# Side-chain changes in a minibinder against a Marinomonas WG repeat protein

The target is a WG repeat protein from Marinomonas, or possibly one domain of it.

Target sequence: MKPIIPVLLIALSGYVSAANLQPCAFTPKQTEQNPYPEIELFHHCASYQNKHLEISDKHWSKLNFNENQLTTLFTQGQYFYLKPDRSYLSVITYDNGADYFQEGLTRSLLNGKIAFYNHDFELVLATDFDWAWPFQDGVARVCRGCVVTQVNEEHTGLTCGVWGYIDKQGNMIEPLN

Starting binder sequence: MKYKFRIIEEDENGRIKTRLILSDFEEEFVYDEDDDVYRFVDDDGDRFYLVDDELYVFKRRRR

This is the structural model for those sequences.
Amino acid sequence: MKPIIPVLLIALSGYVSAANLQPCAFTPKQTEQNPYPEIELFHHCASYQNKHLEISDKHWSKLNFNENQLTTLFTQGQYFYLKPDRSYLSVITYDNGADYFQEGLTRSLLNGKIAFYNHDFELVLATDFDWAWPFQDGVARVCRGCVVTQVNEEHTGLTCGVWGYIDKQGNMIEPLN
Amino acid sequence: MKYKFRIIEEDENGRIKTRLILSDFEEEFVYDEDDDVYRFVDDDGDRFYLVDDELYVFKRRRR
């Protein structure tokens, strides 16, 4: 039985919040009723606004964290990594999905620029670049003034801008040009 | 009528992948009261959802 509006504002906040939530996608955990789960779209699931992610308790209980205490969720055009303590990291799209961890780092946006975060969702390197490729052998190709474009339905491209290379400390190895 | 389709798949490692395409869609969605969604399932088992004028397509992928 649902409570009728309590005298003070306290009881209603958690009760009503589900009505303003947006759809999300994830693969739910195995249950007796769903022993072979597949990725699903859940309505009234999550809200991402003002860099704050809310996930309903109903859908939170269905998340399936892997052996590294990590799972992914897609909502409002954005990919998130999540941990059981409700910490999260918004990541860029790469290869049509949530960015990978490569050399211990994944890419996000911080103040509209590429920033690198580790597996604990800690900021490792903030940059002033519009795009950075993943680190490989400790080096990442970076650009300023580049624009992301849709080349075709499966490919995005980067055009314009000046390009260079950085190390994991953000030092320029090759200057922008 | 042409729609922007957001195709949502899961790869062999459980990674969520999405892409957008422009395509025609003529089928009728059925409202599912238990899940509160408009859904259509085609003959291949692909699931189509209509949310706020966007189409979501979940393709079945198995190892």

All structures and binding effects were evaluated in silico, not measured.

Trial 1. The first change to the binder was Asp52Ser. Predicted outcome: essentially no change in affinity. It removed a negative charge from a loop, but neither version could be placed reliably on the target, so there were no contacts to compare. The starting design remained the current lead.

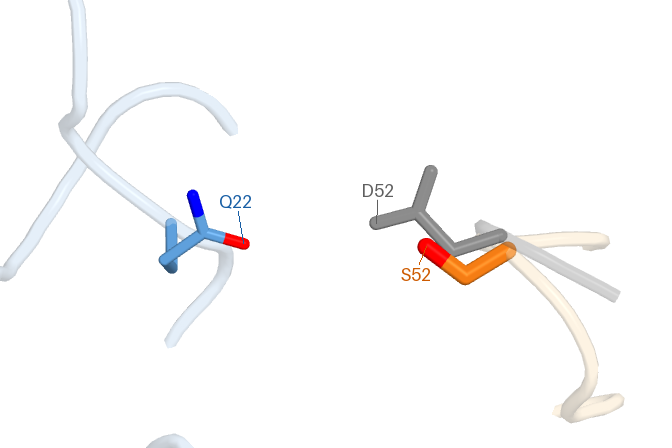
Asp52Ser is shown with target Gln22, with the old side chain gray, the new one orange and target residues blue, as in all close-ups. Dashes in these pictures mark polar contacts in a single prediction; the discussion ignores those that don't recur across predictions.

Trial 2. Carrying Lys17Thr and Asp36Thr, the binder was predicted to bind less well than the current lead. Threonine replaced charged residues in strands 2 and 4. The binding position remained uncertain, so no contact explained the decline, and both changes were dropped.

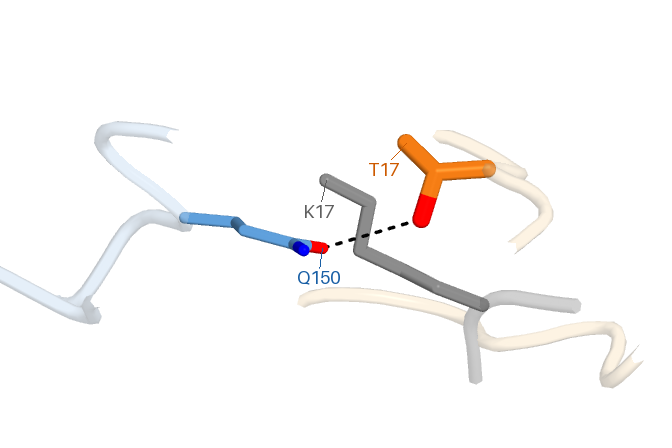
Lys17Thr is shown with target Gln150, the old binder laid onto the new pose.

Trial 3. The short version for Arg15Lys with Lys17Arg: likely worse binding, as modelled. The pair preserved the charge of strand 2 while moving arginine's guanidinium group two positions along. With no dependable pose, the cause could not be traced, and neither change was kept.

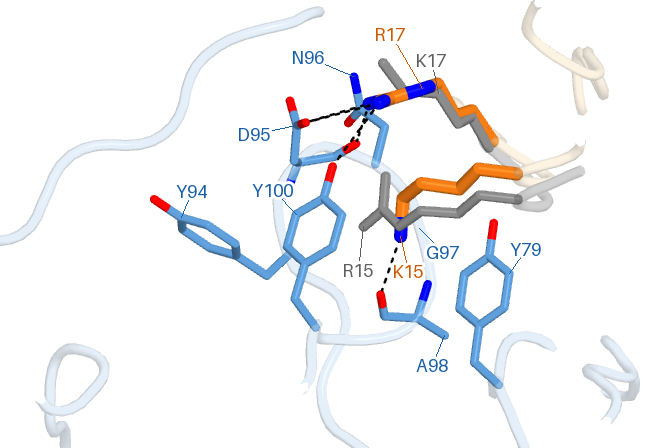
Arg15Lys and Lys17Arg are shown with target Tyr79, Tyr94 to Ala98, and Tyr100.

Trial 4. The change was Thr18Ser. Predicted outcome: about the same affinity. Serine retained the hydroxyl at this strand 2 position and gave up a methyl group. The binder still had no well-defined place on the target, and the starting design stayed the current lead.

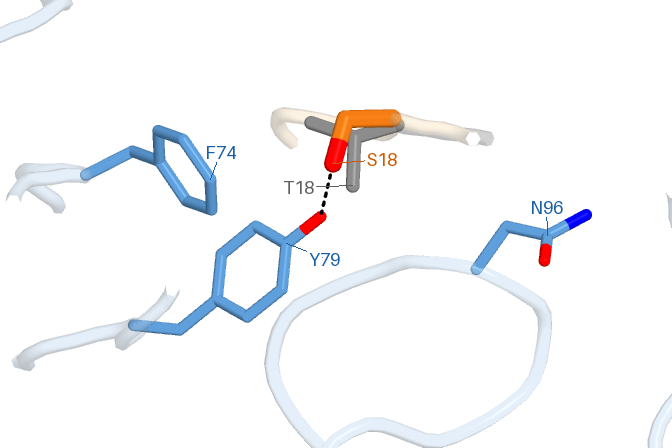
Thr18Ser is shown with target Phe74, Tyr79 and Asn96.

Trial 5. With Lys17Val and Tyr49Glu, the binder improved on the current lead in predicted binding. A credible pose emerged, in which Val17 in strand 2 rested against target Asn96, while Glu49 in strand 5 touched target His43 and formed a hydrogen bond with it. Valine suits β-strands, and a carboxylate can accept a hydrogen bond from histidine, so either change might have helped. Both were carried forward.

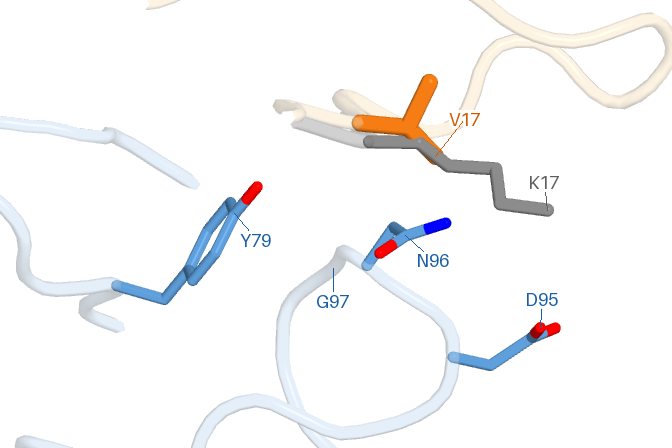
Lys17Val is shown with target Tyr79, Asp95, Asn96 and Gly97.

Trial 6. In brief, Ile8Phe with Ile16Met gave a prediction of better binding. In strand 1, Ile8 had touched only target Ala25, whereas Phe8 also reached Ile39 and Phe74. In strand 2, Met16 kept isoleucine's contacts with target Phe26, Ile39, Thr72 and Tyr79, and added Ala25 and Leu73. A broad ring and a flexible chain probably covered this largely hydrophobic patch more fully, although their contributions were not separated. The pose also shifted. Binder Val37 met target His43, binder Arg61 gained a backbone hydrogen bond to target Glu38, and binder Thr18 traded a hydrogen bond to target Tyr79 for packing. Hydrogen bonds to target Thr27 and His44 were lost. This variant became the current lead.

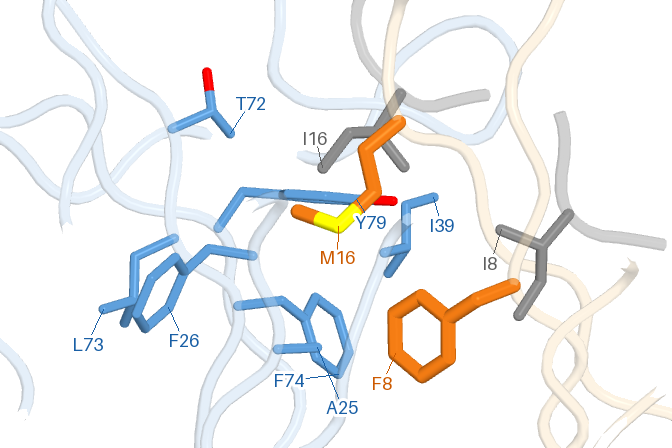
Ile8Phe and Ile16Met are shown with target Ala25, Phe26, Ile39, Thr72, Leu73, Phe74 and Tyr79.

Trial 7. The changes were Glu10Ala and Phe58Met. Predicted outcome: loss of affinity. Glu10 in strand 1 had lain against target Ile39, but alanine made no lasting contact. In strand 6, Met58 touched the same target residues as phenylalanine: Ile39, Glu40 and Leu41. Lost packing at position 10 was a possible cause, but the paired changes and a different pose left this uncertain. Neither was kept.

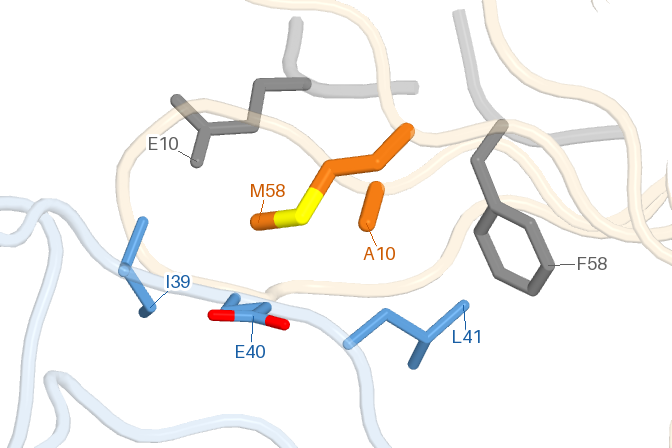
Glu10Ala and Phe58Met are shown with target Ile39, Glu40 and Leu41, the old binder laid onto the new pose.

Trial 8. Bearing Val37Tyr and Phe58Trp, the binder was predicted to be severely impaired relative to the current lead. Val37 in strand 4 had packed against target His43, and Phe58 against target Ile39 to Leu41. With larger side chains at both sites, no reliable pose remained. Crowding at either could have been responsible, and the pair was discarded.

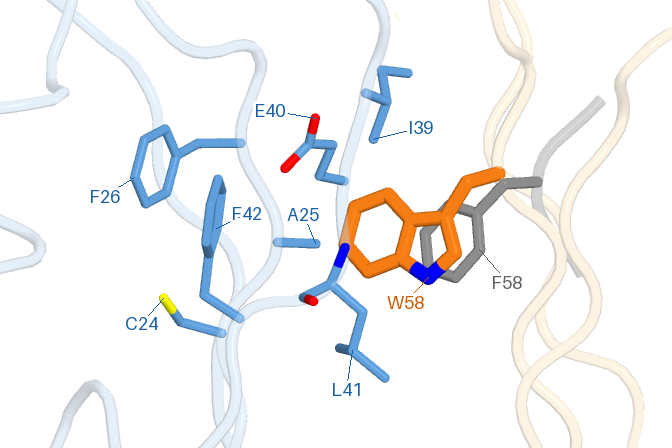
Phe58Trp is shown with target Cys24 to Phe26 and Ile39 to Phe42, the variant laid onto the earlier design's pose.

Trial 9. The short version for Arg15Ala: likely no change in computed binding. Arg15 in strand 2 had hydrogen-bonded to the backbone of target Tyr94, Asp95, Gly97 and Ala98, as well as to Tyr100, and had packed against Gly97 and Tyr100. Alanine lost all of this. The pose shifted, bringing binder Asp35 against target His43 and binder Phe58 against target Ala25, which may have compensated. An extensive polar network thus need not be essential, although the current lead kept Arg15.

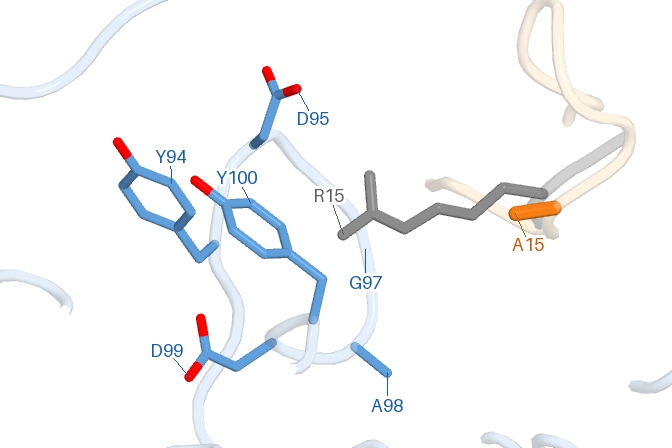
Arg15Ala is shown with target Tyr94, Asp95 and Gly97 to Tyr100.

Trial 10. The change was Phe25Tyr. Predicted outcome: a large loss of affinity. Binder Phe25, in strand 2, had no persistent contact with the target, yet adding a hydroxyl left the complex without a trustworthy pose. The contacts did not explain this, though an effect on the binder's own fold was conceivable. Phenylalanine was retained.

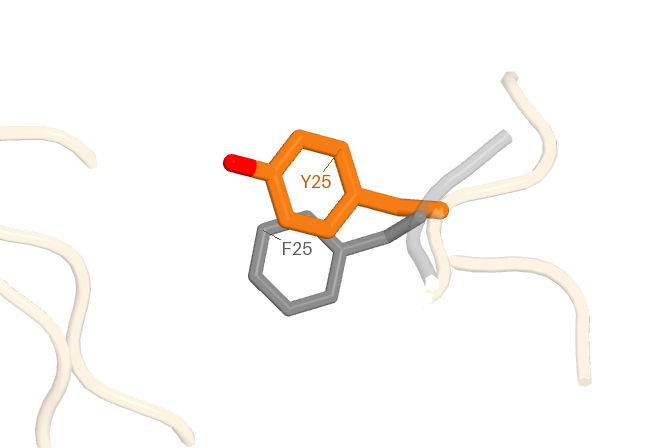
Phe25Tyr is shown with the variant laid onto the earlier design's pose and no target residue near enough to draw.

Trial 11. Carrying Thr18Ser, the binder was modelled to bind better than the current lead. Thr18 had packed against target Phe74 and Tyr79. Serine gave up that packing, kept the backbone hydrogen bonds to target Tyr79 and Asn96, and added a further hydrogen bond to Tyr79. Binder Arg61 lost its backbone bond to target Glu38. Removing the methyl group perhaps let the hydroxyl orient more favorably. The same change had been neutral in trial 4, suggesting that it needed an established interface to matter. Ser18 was carried forward.

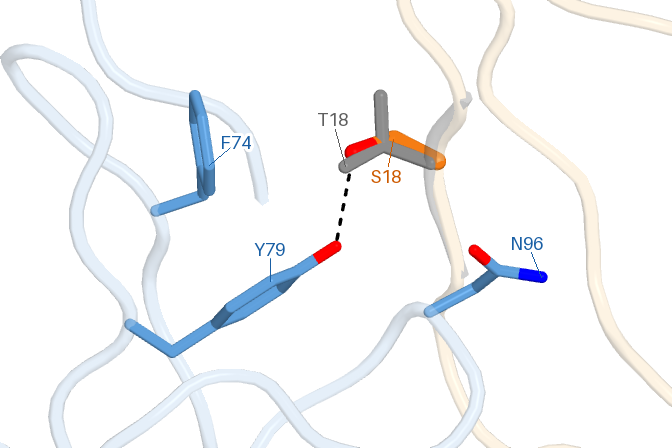
Thr18Ser is shown with target Phe74, Tyr79 and Asn96.

Trial 12. In short, Ser18Ala with Glu49Arg was predicted to give much worse binding. Alanine removed the hydroxyl available to target Tyr79. Arginine reversed the charge at position 49, where glutamate by now only grazed target Leu41 and His43. No dependable pose survived, and either change could have been the cause. Both were dropped.

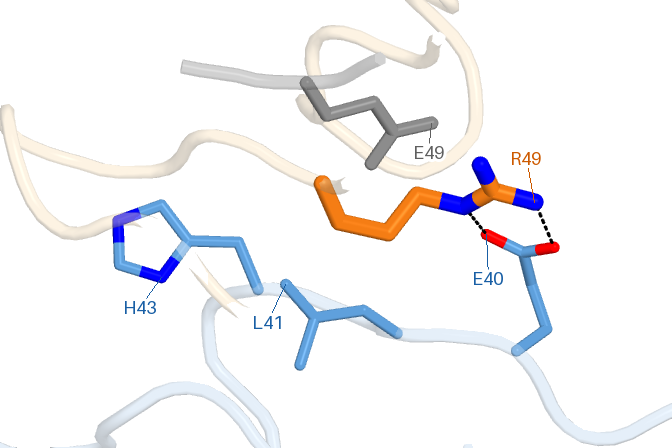
Glu49Arg is shown with target Glu40, Leu41 and His43.

Trial 13. The changes were Glu10Phe and Glu49Asp. Predicted outcome: a steep loss of affinity. A bulky ring replaced the glutamate beside target Ile39, and the acid near target Leu41 and His43 was shortened. The binding position became uncertain again. Crowding at position 10 or reduced reach at 49 might have accounted for this, and both glutamates stayed.

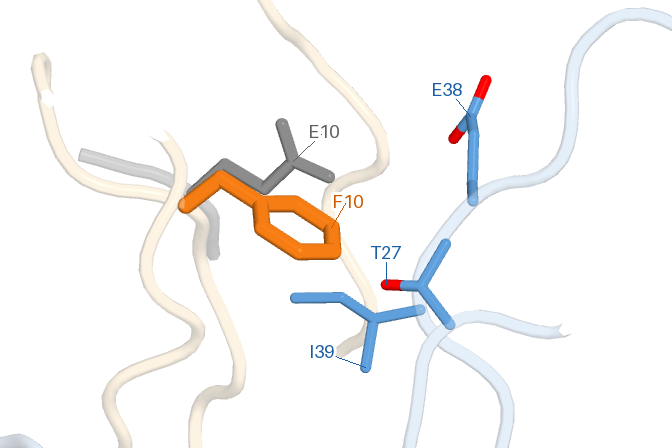
Glu10Phe is shown with target Thr27, Glu38 and Ile39, the variant laid onto the earlier design's pose.

Trial 14. With Val37Ser, the binder fell below the current lead in predicted binding. Valine had packed against target His43, which serine scarcely reached. Binder Arg61 gained packing and a backbone hydrogen bond with target Glu38, but these apparently did not make up for the lost nonpolar contact. Val37 was retained.

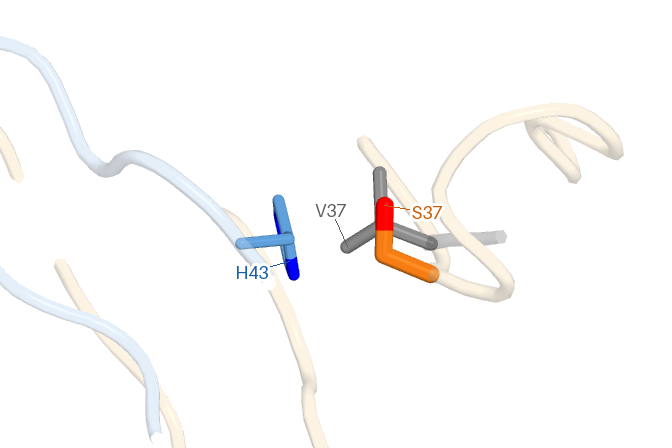
Val37Ser is shown with target His43.

Trial 15. The short version for Val37Asp: likely far worse binding, by prediction. Aspartate kept valine's contact with target His43 and added a hydrogen bond to it, while binder Arg19 gained a salt bridge with target Glu154. These extra contacts did not explain the decline. Partly burying a charge may have cost more than they returned, and aspartate also suits strands poorly. As with serine, a polar residue fared worse than valine and was not kept.

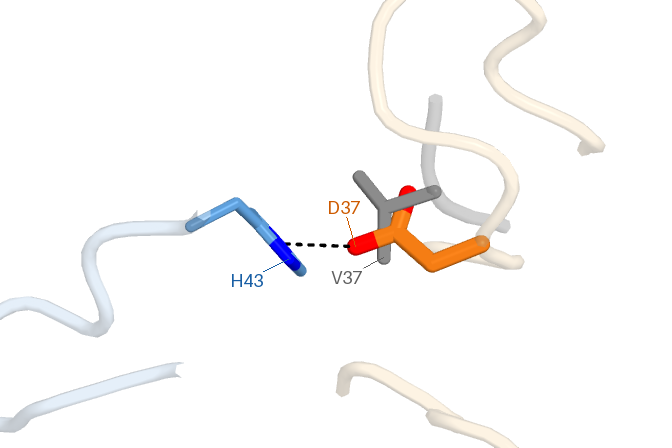
Val37Asp is shown with target His43.

Trial 16. The change was Phe58Leu. Predicted outcome: gain of affinity. Leucine gave up phenylalanine's contact with target Ile39 but still packed against Glu40 and Leu41. Binder Val51 now met target Pro23, and binder Arg61 gained packing and a backbone hydrogen bond with target Glu38. The compact, branched side chain may have let its neighbors settle closer, which would also fit the poorer results of the pairs containing methionine or tryptophan here. Leu58 was carried forward.

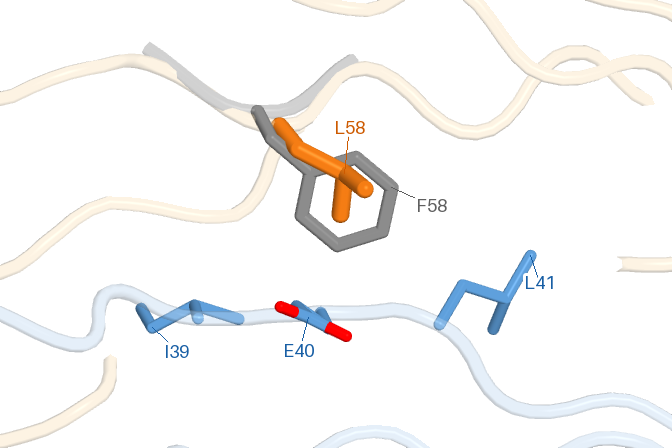
Phe58Leu is shown with target Ile39, Glu40 and Leu41.

The best design overall carried Ile8Phe, Ile16Met, Lys17Val, Thr18Ser, Tyr49Glu and Phe58Leu. It had a confidently modelled interface and was predicted to bind far better than the starting design.

Final binder sequence: MKYKFRIFEEDENGRMVSRLILSDFEEEFVYDEDDDVYRFVDDDGDRFELVDDELYVLKRRRR

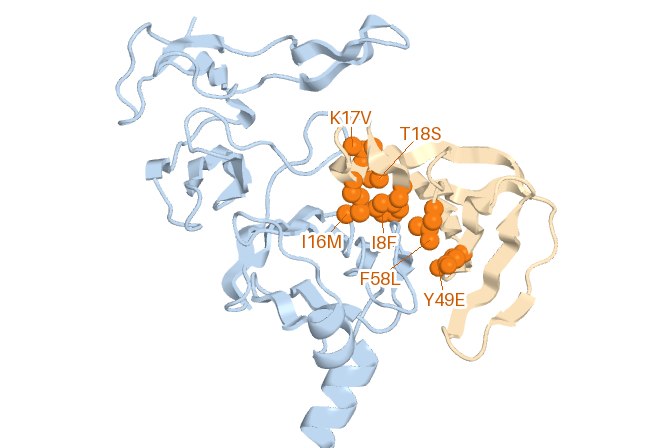
The final complex is shown with the target pale blue, the binder pale orange and the side chains that differ from the start as orange spheres.

For this target, the predictions favor broad hydrophobic coverage of the patch around Ala25, Phe26, Ile39 and Phe74, supplied by an aromatic residue at binder position 8 and methionine at 16. Next to these, they favor valine at 17 against target Asn96 and a small hydroxyl-bearing residue at 18 beside target Tyr79. Modest nonpolar side chains suit the neighboring surface: leucine at 58 against target Glu40 and Leu41, and valine at 37 against target His43. Glutamates at binder positions 10 and 49 are best retained, although they were only tested in paired changes. Binder Arg60 and Arg61 supplied polar contacts to target Pro37 to Ile39 but were never varied, while the network made by Arg15 appeared dispensable.

The predictions argue against serine or aspartate at binder position 37 and tyrosine at 25. Less certainly, they disfavor bulkier rings at 10, 37 and 58, and pairing the loss of the hydroxyl at 18 with a positive charge at 49.